# Reading an antibody interface on a DUF1653 domain-containing protein

The starting antibody Fv covers a mixed surface on its target, a DUF1653 domain-containing protein. It spans strands bearing hydrophobic and acidic side chains, neighbouring loops and one face of a helix.

Target sequence: MKKSEYEYRIRKKHYSGKKFLCWIEYKTSRRRFYLWGDVIEVWCEYKEPVLDALDAEVLDTVCFDDVEHAQNYVKKLKSGELDDEIIST

Starting Fv, the first lead: VH: QVQLVQSGAEVKKPGSSVKVSCRASGGKHHMYYDSWVRQAPGQGLEWMGGILSIFNEPHYAQKFQGRVTITADASTSTAYMELSSLRSEDTAVYYCARGYHYFDRSSYSFRNYLRYWGQGTLVTVSS VL: AIRMTQSPSSVSASVGDRVTITCRASQSISDNLAWYQQKPGKAPKLLIYSASRLRSGVPSRFSGSGSGTDFTLTISSLQPEDFATYYCQQTDGYTITFGPGTKVDIK

Computed backbone of the complex, before any changes:
């Protein structure tokens, strides 16, 4: 499923004085109990590869200290600008 | 892995401008912070400014505010640094360096570490 | 702006010596500190980030410690390839500041 096909929301949390953290969540579905049970809608943190101590790509939550940056990033996600382009031969 | 390739050495006269390019390849991340760092002969590293590339949002060191312009061209994956009103003191090697602007959960703070560096561009300003 | 200092400005040491370099910030920066190695004629290389985390491929003889204002880079057993200048670096928002550097010469 392409990034542009998800529903998104922005979460904001204060963590120190005037400092806050924003992140993006996308709406998806899962089964409540393994491979059987009701399908429920859930919000998951939007993650991208980041480099870690071993220089290996690790998925971690994309975070912002500016709400406008988070809003602009959601616009880019919805527009398809950040979709993996299928640039075939 | 990310590779950064810079434009070639330049010889400039005082009062002119120089524009150095930095072409990136290999990366797929979006929250890059691309910095320009210079080093005069026998001197230390001096940060000039950076750009939060996905938002095309530059930030400048106070010392260079008004003389430096940092831009990015997403279509060519190339960043540019232009320094105007050149003086002999601007003779230096100019590096581009790429970091990833991210939140570190263990320290609960945002980080910018310069993981990838270009080869450097010597700019010589002489009469 | 946050000022960074380093000491010593230079050190001469023999292969096998323990070398300790310090970096001080003008105000608390938590553990938001990186160390870079630069050899003559080459671009700097990131060694350590978050004060104590070794980048992949960095030899284990390098270590970093500290938090707040005082930070240390230690080379437990100096090797000939460690002859270089070492810089600390911090970020305040989007502003990056390097320390003045410490040159390590082999005696």

All structures are computed, and each change in binding is a model's estimate of interface quality rather than a measurement. Numbering is sequential along each chain. Antibody residues carry VH or VL, and unprefixed residues belong to the target.

## 1. VH F110N

VH Phe110 in CDR-H3 lies against Leu21, Cys63, Phe64 and Asp65. Can a small amide replace it?

Prediction: The mutant ranks about level with the current lead and is set aside. VH Asn110 hydrogen-bonds to Asp65, while VH Phe103 picks up Phe64 and Asp65, perhaps compensating for the missing ring.

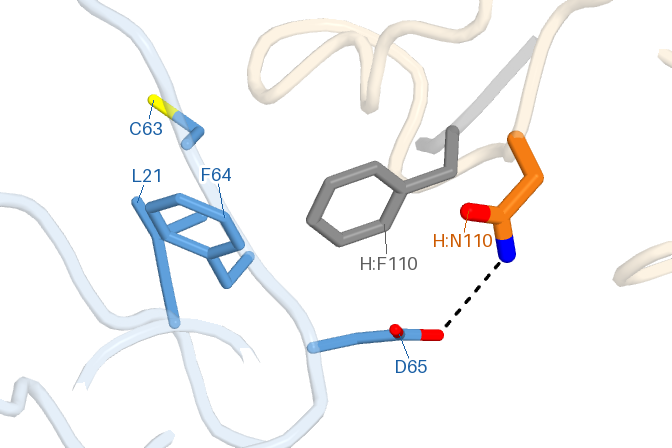
VH F110N near Leu21, Cys63, Phe64 and Asp65, with the old side chain gray, the new one orange and target residues blue. Here and below, any dashes link polar atoms that lie close in one sampled model; only those that persist from model to model count as bonds in the text.

## 2. VH H30R + F103Y + Y108N

VH His30 in CDR-H1 touches Glu48, Tyr73 and Leu82. In CDR-H3, VH Phe103 covers Leu21 and Cys63, and VH Tyr108 meets Tyr15. What does changing all three do?

Prediction: Little change is expected, so the current lead stays. VH Arg30 bonds to the Leu82 backbone, VH Tyr103 bonds to Tyr15, and VH Asn108 still touches Tyr15. Losing Glu48 and placing a positive charge near Lys3 may offset the new bonds.

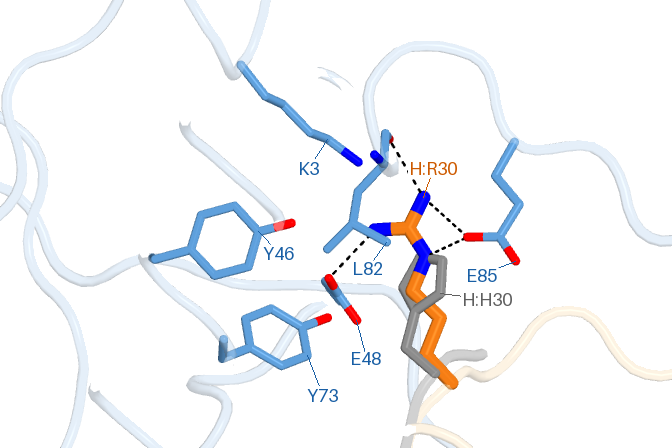
VH H30R near Lys3, Glu48, Tyr73 and Leu82.

## 3. VL R53E + R55P + S56K

In CDR-L2, VL Arg53 has no steady contact, VL Arg55 forms a salt bridge with Asp55, and VL Ser56 bonds to the Ala53 and Leu54 backbones. How much do these links matter?

Prediction: The ranking hardly moves, and the mutations are dropped. VL Glu53 stays clear, VL Pro55 grazes Ala53, and VL Lys56 rests against Asp55. The lost bonds seem to contribute little.

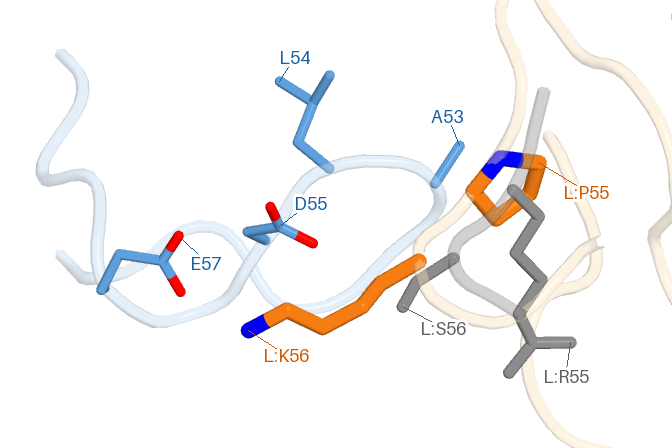
VL S56K + R55P beside Ala53, Leu54 and Asp55.

## 4. VH L52G

VH Leu52 in CDR-H2 only brushes His69. What happens without its side chain?

Prediction: This mutant ranks much like the current lead, which remains. Glycine makes no steady contact, and the antibody shifts, trading some CDR-H1 contacts for others. The leucine appears dispensable.

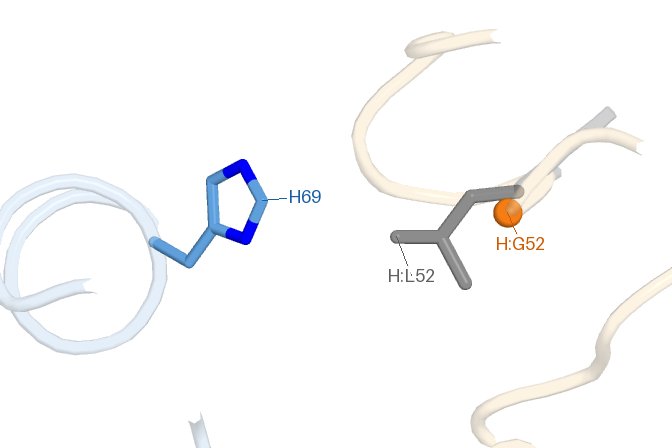
VH L52G beside His69.

## 5. VH E57S

VH Glu57 in CDR-H2 hydrogen-bonds to His69. Will the shorter serine do?

Prediction: It is expected neither to help nor to hurt, and is not kept. Serine scarcely reaches His69, suggesting that this bond adds little.

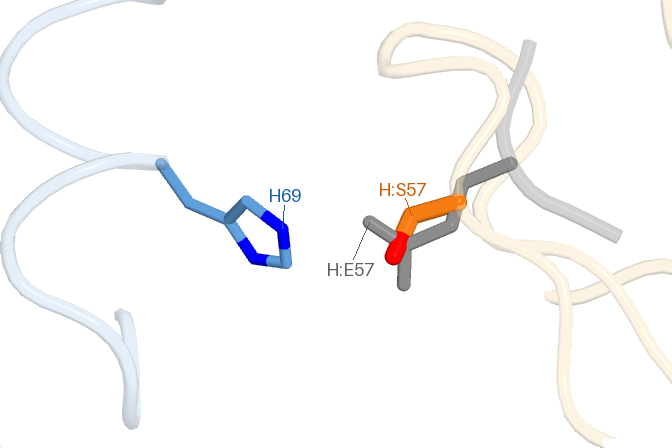
VH E57S beside His69.

## 6. VH H29S + H30R + R115Y

VH His29 touches Pro49 and bonds to its backbone, and VH His30 meets Glu48, Tyr73 and Leu82. VH Arg115 in CDR-H3 contacts Leu51 and pairs with Asp55. How does this combination fare?

Prediction: It ranks better and becomes the current lead. VH Ser29 keeps the Pro49 contacts, VH Arg30 bonds to the Leu82 backbone, and VH Tyr115 lies against Asp52. The backbones of VH Arg30 and VH Lys28 bond to Glu48 and Glu57, respectively. A better-seated CDR-H1 may explain the gain, but no mutation can be credited alone, and VH H30R was also in the neutral mutant 2.

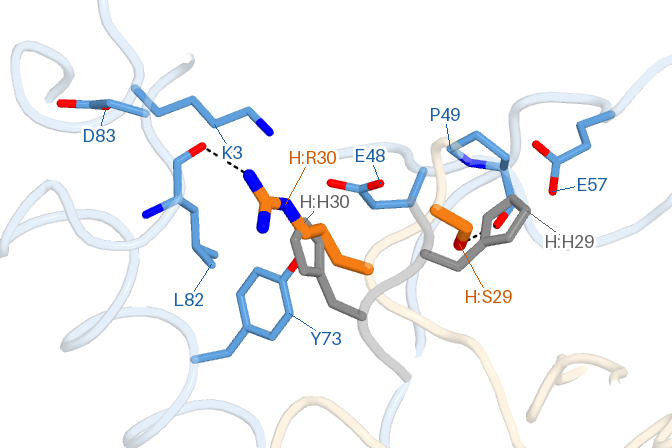
VH H30R + H29S near Glu48, Pro49, Glu57 and Leu82.

## 7. VH F55G + E57F + Y116R

VH Phe55 in CDR-H2 contacts Phe64 and the helix residues His69, Asn72, Tyr73 and Lys76. VH Glu57 bonds to His69, and VH Tyr116 in CDR-H3 to Asp52. Can these roles be redistributed?

Prediction: The mutant ranks far worse and is discarded. VH Phe57 takes over Phe64, His69 and Asn72, but VH Gly55 only skims Tyr73 and VH Arg116 finds no steady partner. The antibody shifts and CDR-H1 loses its bonds to Glu48 and Glu57, so the damage may be spread widely.

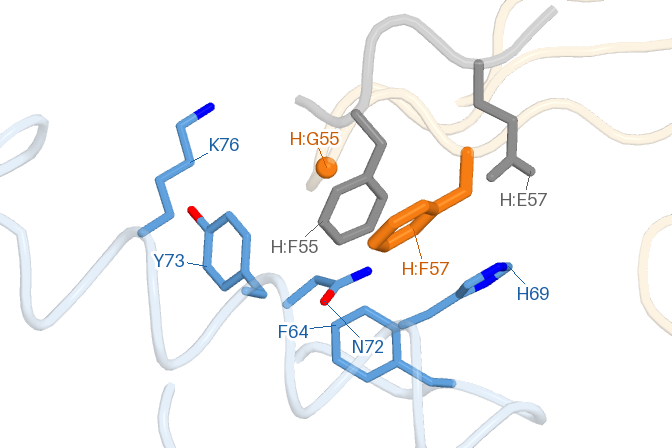
VH F55G + E57F near Phe64, His69, Asn72, Tyr73 and Lys76.

## 8. VH F55S

VH Phe55 spans Phe64 and the helix face. What if it alone becomes serine?

Prediction: The ranking is about the same, leaving the current lead in place. Serine retains only His69. The antibody shifts, and the VH Lys28 backbone bonds to Asp52 instead of Glu57. Such rearrangement may compensate, so losing this ring need not be costly in itself.

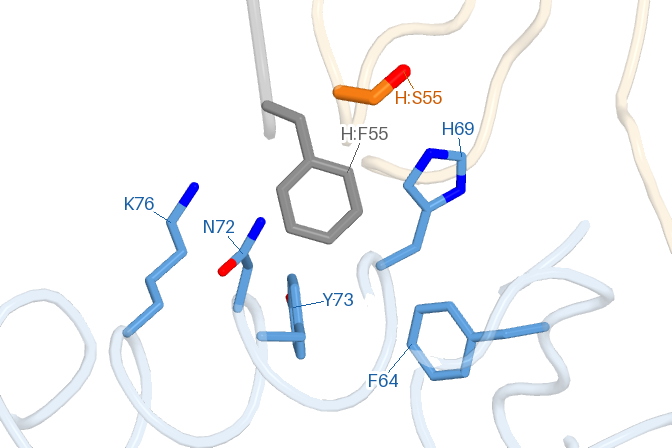
VH F55S near Phe64, His69, Asn72, Tyr73 and Lys76.

## 9. VH F55L + Y100I + F110I

VH Phe55 covers the helix, and VH Phe110 now touches just Asp65. VH Tyr100 in CDR-H3 lies along Pro49, Val50 and Leu51 and bonds to Glu57. Can aliphatic side chains replace these rings?

Prediction: The exchange is expected to hurt badly and is rejected. VH Leu55 keeps the helix contacts, VH Ile110 hardly reaches Asp65, and VH Ile100 holds only Val50. Since other mutations at VH positions 55 and 110 are tolerated, losing the tyrosine is the likeliest cause, though it is not isolated.

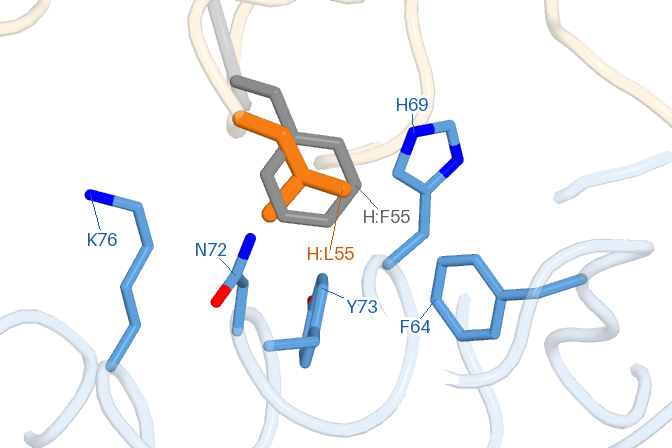
VH F55L near Phe64, His69, Asn72, Tyr73 and Lys76.

## 10. VH R105F

VH Arg105 in CDR-H3 touches Cys63 and forms a salt bridge with Glu45. Would an aromatic ring suit this spot?

Prediction: The mutant ranks worse, so arginine stays. Phenylalanine contacts Leu21 and Cys63 but cannot pair with Glu45. The added hydrophobic contact apparently does not repay the lost charge pair.

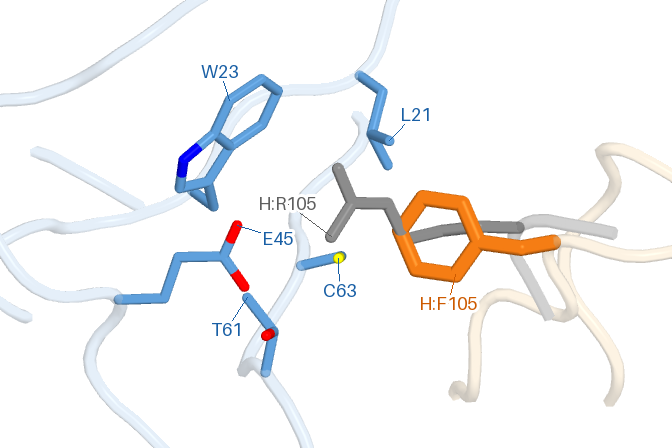
VH R105F near Leu21, Trp23, Glu45, Thr61 and Cys63.

## 11. VH F103V

VH Phe103 sits against Leu21 and Cys63. What does a smaller hydrophobic residue do here?

Prediction: Valine is expected to help, and this mutant becomes the current lead. It keeps both contacts, while VH His101 gains Phe64 and a bond to the Cys63 backbone, and VH Arg105 reaches Trp23. Less bulk probably lets CDR-H3 settle closer, which the large tyrosine of mutant 2 would not allow.

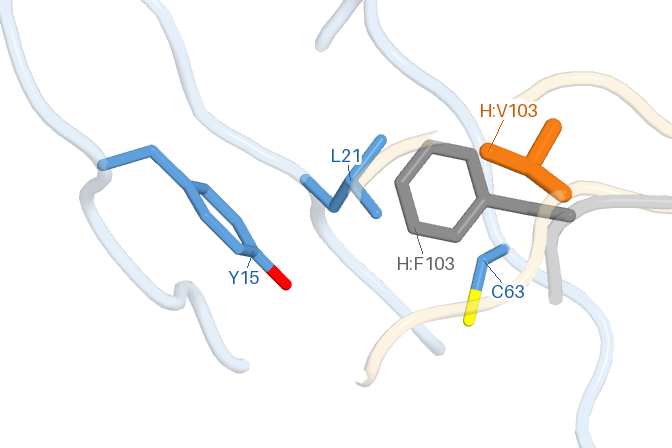
VH F103V near Tyr15, Leu21 and Cys63.

## 12. VH G27R

VH Gly27 in CDR-H1 lightly touches the target's Glu57. What follows from placing an opposite charge here?

Prediction: The ranking falls far below the current lead, and glycine stays. Arginine does form a salt bridge with Glu57, but VH Lys28 loses its bond to that residue and VH Ser29 lets go of Pro49. The loop may need glycine's small size or flexibility.

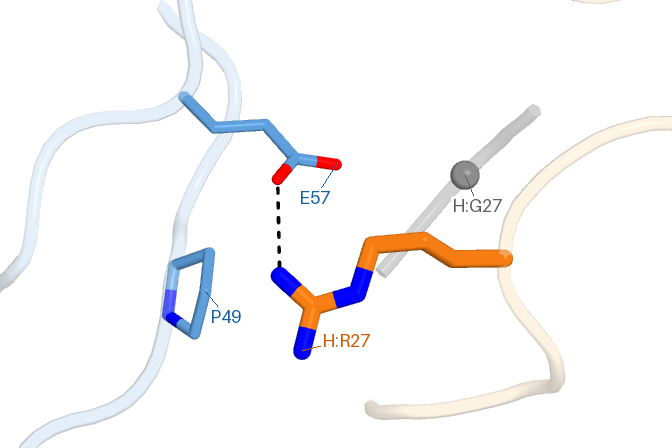
VH G27R near Pro49 and Glu57.

## 13. VH R30I + M31W, VL R55K

VH Arg30 bonds to Glu48 and Leu82. VH Met31 nestles among Glu48, Val50, Val62, Phe64 and Tyr73, while VL Arg55 just brushes Asp52. How are these replacements received?

Prediction: Together they are expected to hurt greatly, and none is kept. VH Ile30 touches only Tyr73, VH Trp31 loses Val50, and VL Lys55 grazes Asp55. The neighbouring bonds to Glu57 and Pro49 also vanish, suggesting that CDR-H1 is unseated.

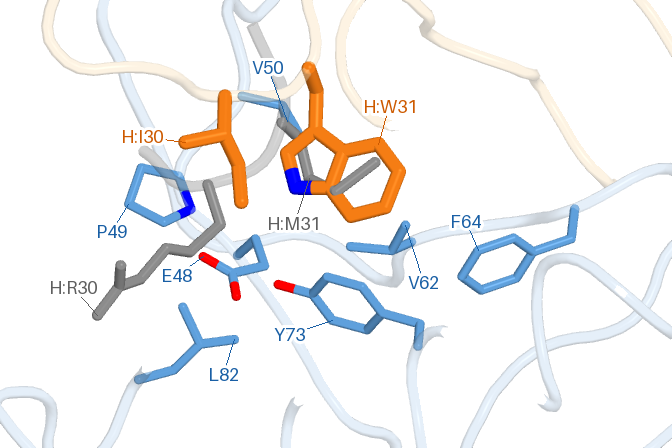
VH M31W + R30I near Glu48, Val50, Val62, Phe64, Tyr73 and Leu82.

## 14. VH K28H + Y108L + Y115A

The VH Lys28 backbone bonds to Glu57. VH Tyr108 covers Tyr15, Lys19, Phe20 and Leu21, and VH Tyr115 covers Leu51 and Asp52. Are these side chains interchangeable with smaller ones?

Prediction: This mutant ranks far worse and goes no further. VH His28 touches Pro49 instead of Glu57, VH Leu108 keeps only Tyr15 and Leu21, and VH Ala115 loses contact. Losses at separate sites may add up.

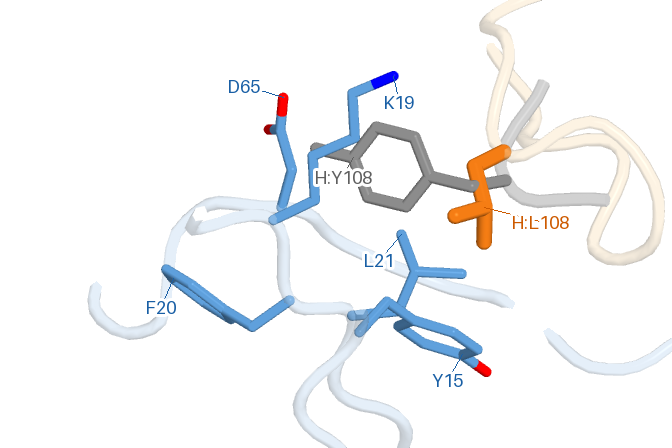
VH Y108L near Tyr15, Lys19, Phe20 and Leu21.

## 15. VH Y32K

VH Tyr32 in CDR-H1 hydrogen-bonds to the target's Glu57. Can lysine engage the same acid?

Prediction: The mutation is expected to hurt, so tyrosine remains. Lysine makes no steady contact, and the VH Lys28 backbone moves from Glu57 to Asp52. The rigid ring probably places its hydroxyl where a flexible chain does not settle.

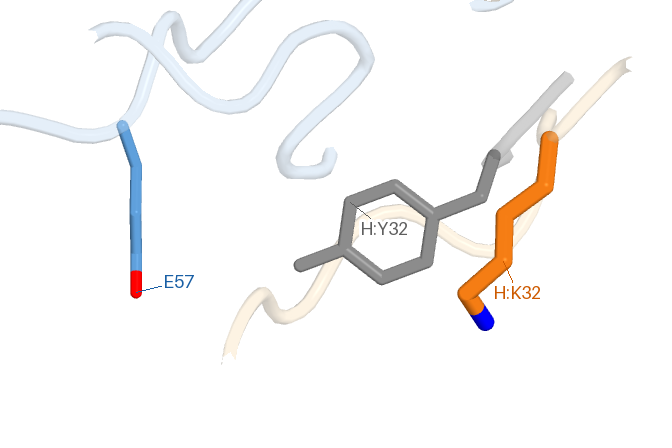
VH Y32K beside Glu57.

## 16. VH M31I + Y100F + F110H

VH Met31 reaches Val50 and the hydrophobic patch around Phe64, VH Tyr100 bonds to Glu57, and VH Phe110 touches Asp65. What do similarly sized replacements do?

Prediction: The mutant ranks worse, and the current lead stands. VH His110 bonds to Asp65, but VH Ile31 loses Val50 and VH Phe100 loses Pro49 and Glu57. VH Lys28 and VH Tyr32 also stop bonding to Glu57. The missing hydroxyl may unravel this network, although the mutations are not separated.

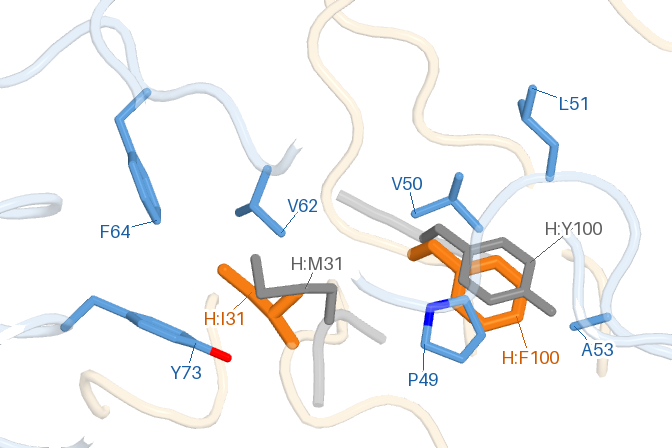
VH M31I + Y100F near Pro49, Val50, Leu51, Val62, Phe64 and Tyr73.

## What the target asks of a binder

The best design overall is mutant 11, carrying VH H29S + H30R + R115Y + F103V. It ranks far better than the start, with a confidently predicted interface.

Final sequence: VH: QVQLVQSGAEVKKPGSSVKVSCRASGGKSRMYYDSWVRQAPGQGLEWMGGILSIFNEPHYAQKFQGRVTITADASTSTAYMELSSLRSEDTAVYYCARGYHYVDRSSYSFRNYLYYWGQGTLVTVSS VL: AIRMTQSPSSVSASVGDRVTITCRASQSISDNLAWYQQKPGKAPKLLIYSASRLRSGVPSRFSGSGSGTDFTLTISSLQPEDFATYYCQQTDGYTITFGPGTKVDIK

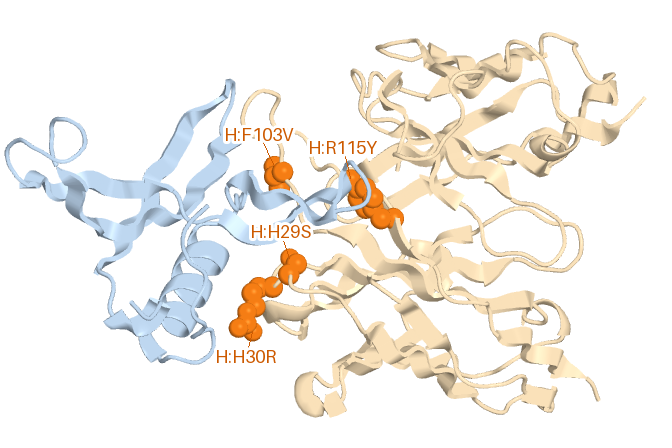
The final complex, with the target pale blue, the antibody pale orange and side chains that differ from the start as orange spheres.

The predictions favor an interface carried by CDR-H1 and CDR-H3. Along the target's Glu48 to Glu57 stretch, they favor glycine at VH 27 and hydrogen-bonding tyrosines at VH 32 and 100. VH Ser29, Arg30 and Tyr115 are favored as a set, beside a flexible VH Met31 that reaches Val50.

Near Leu21 and Cys63, they favor a compact hydrophobic residue at VH 103 and arginine at VH 105 to pair with Glu45. CDR-H2, CDR-L2 and VH 110 appear more tolerant.

Avoid adding bulk at VH 27, removing the charge at VH 105 or stripping the tyrosine hydroxyls around the target's Glu57. A new salt bridge is not expected to help if it displaces the hydrogen bonds around it.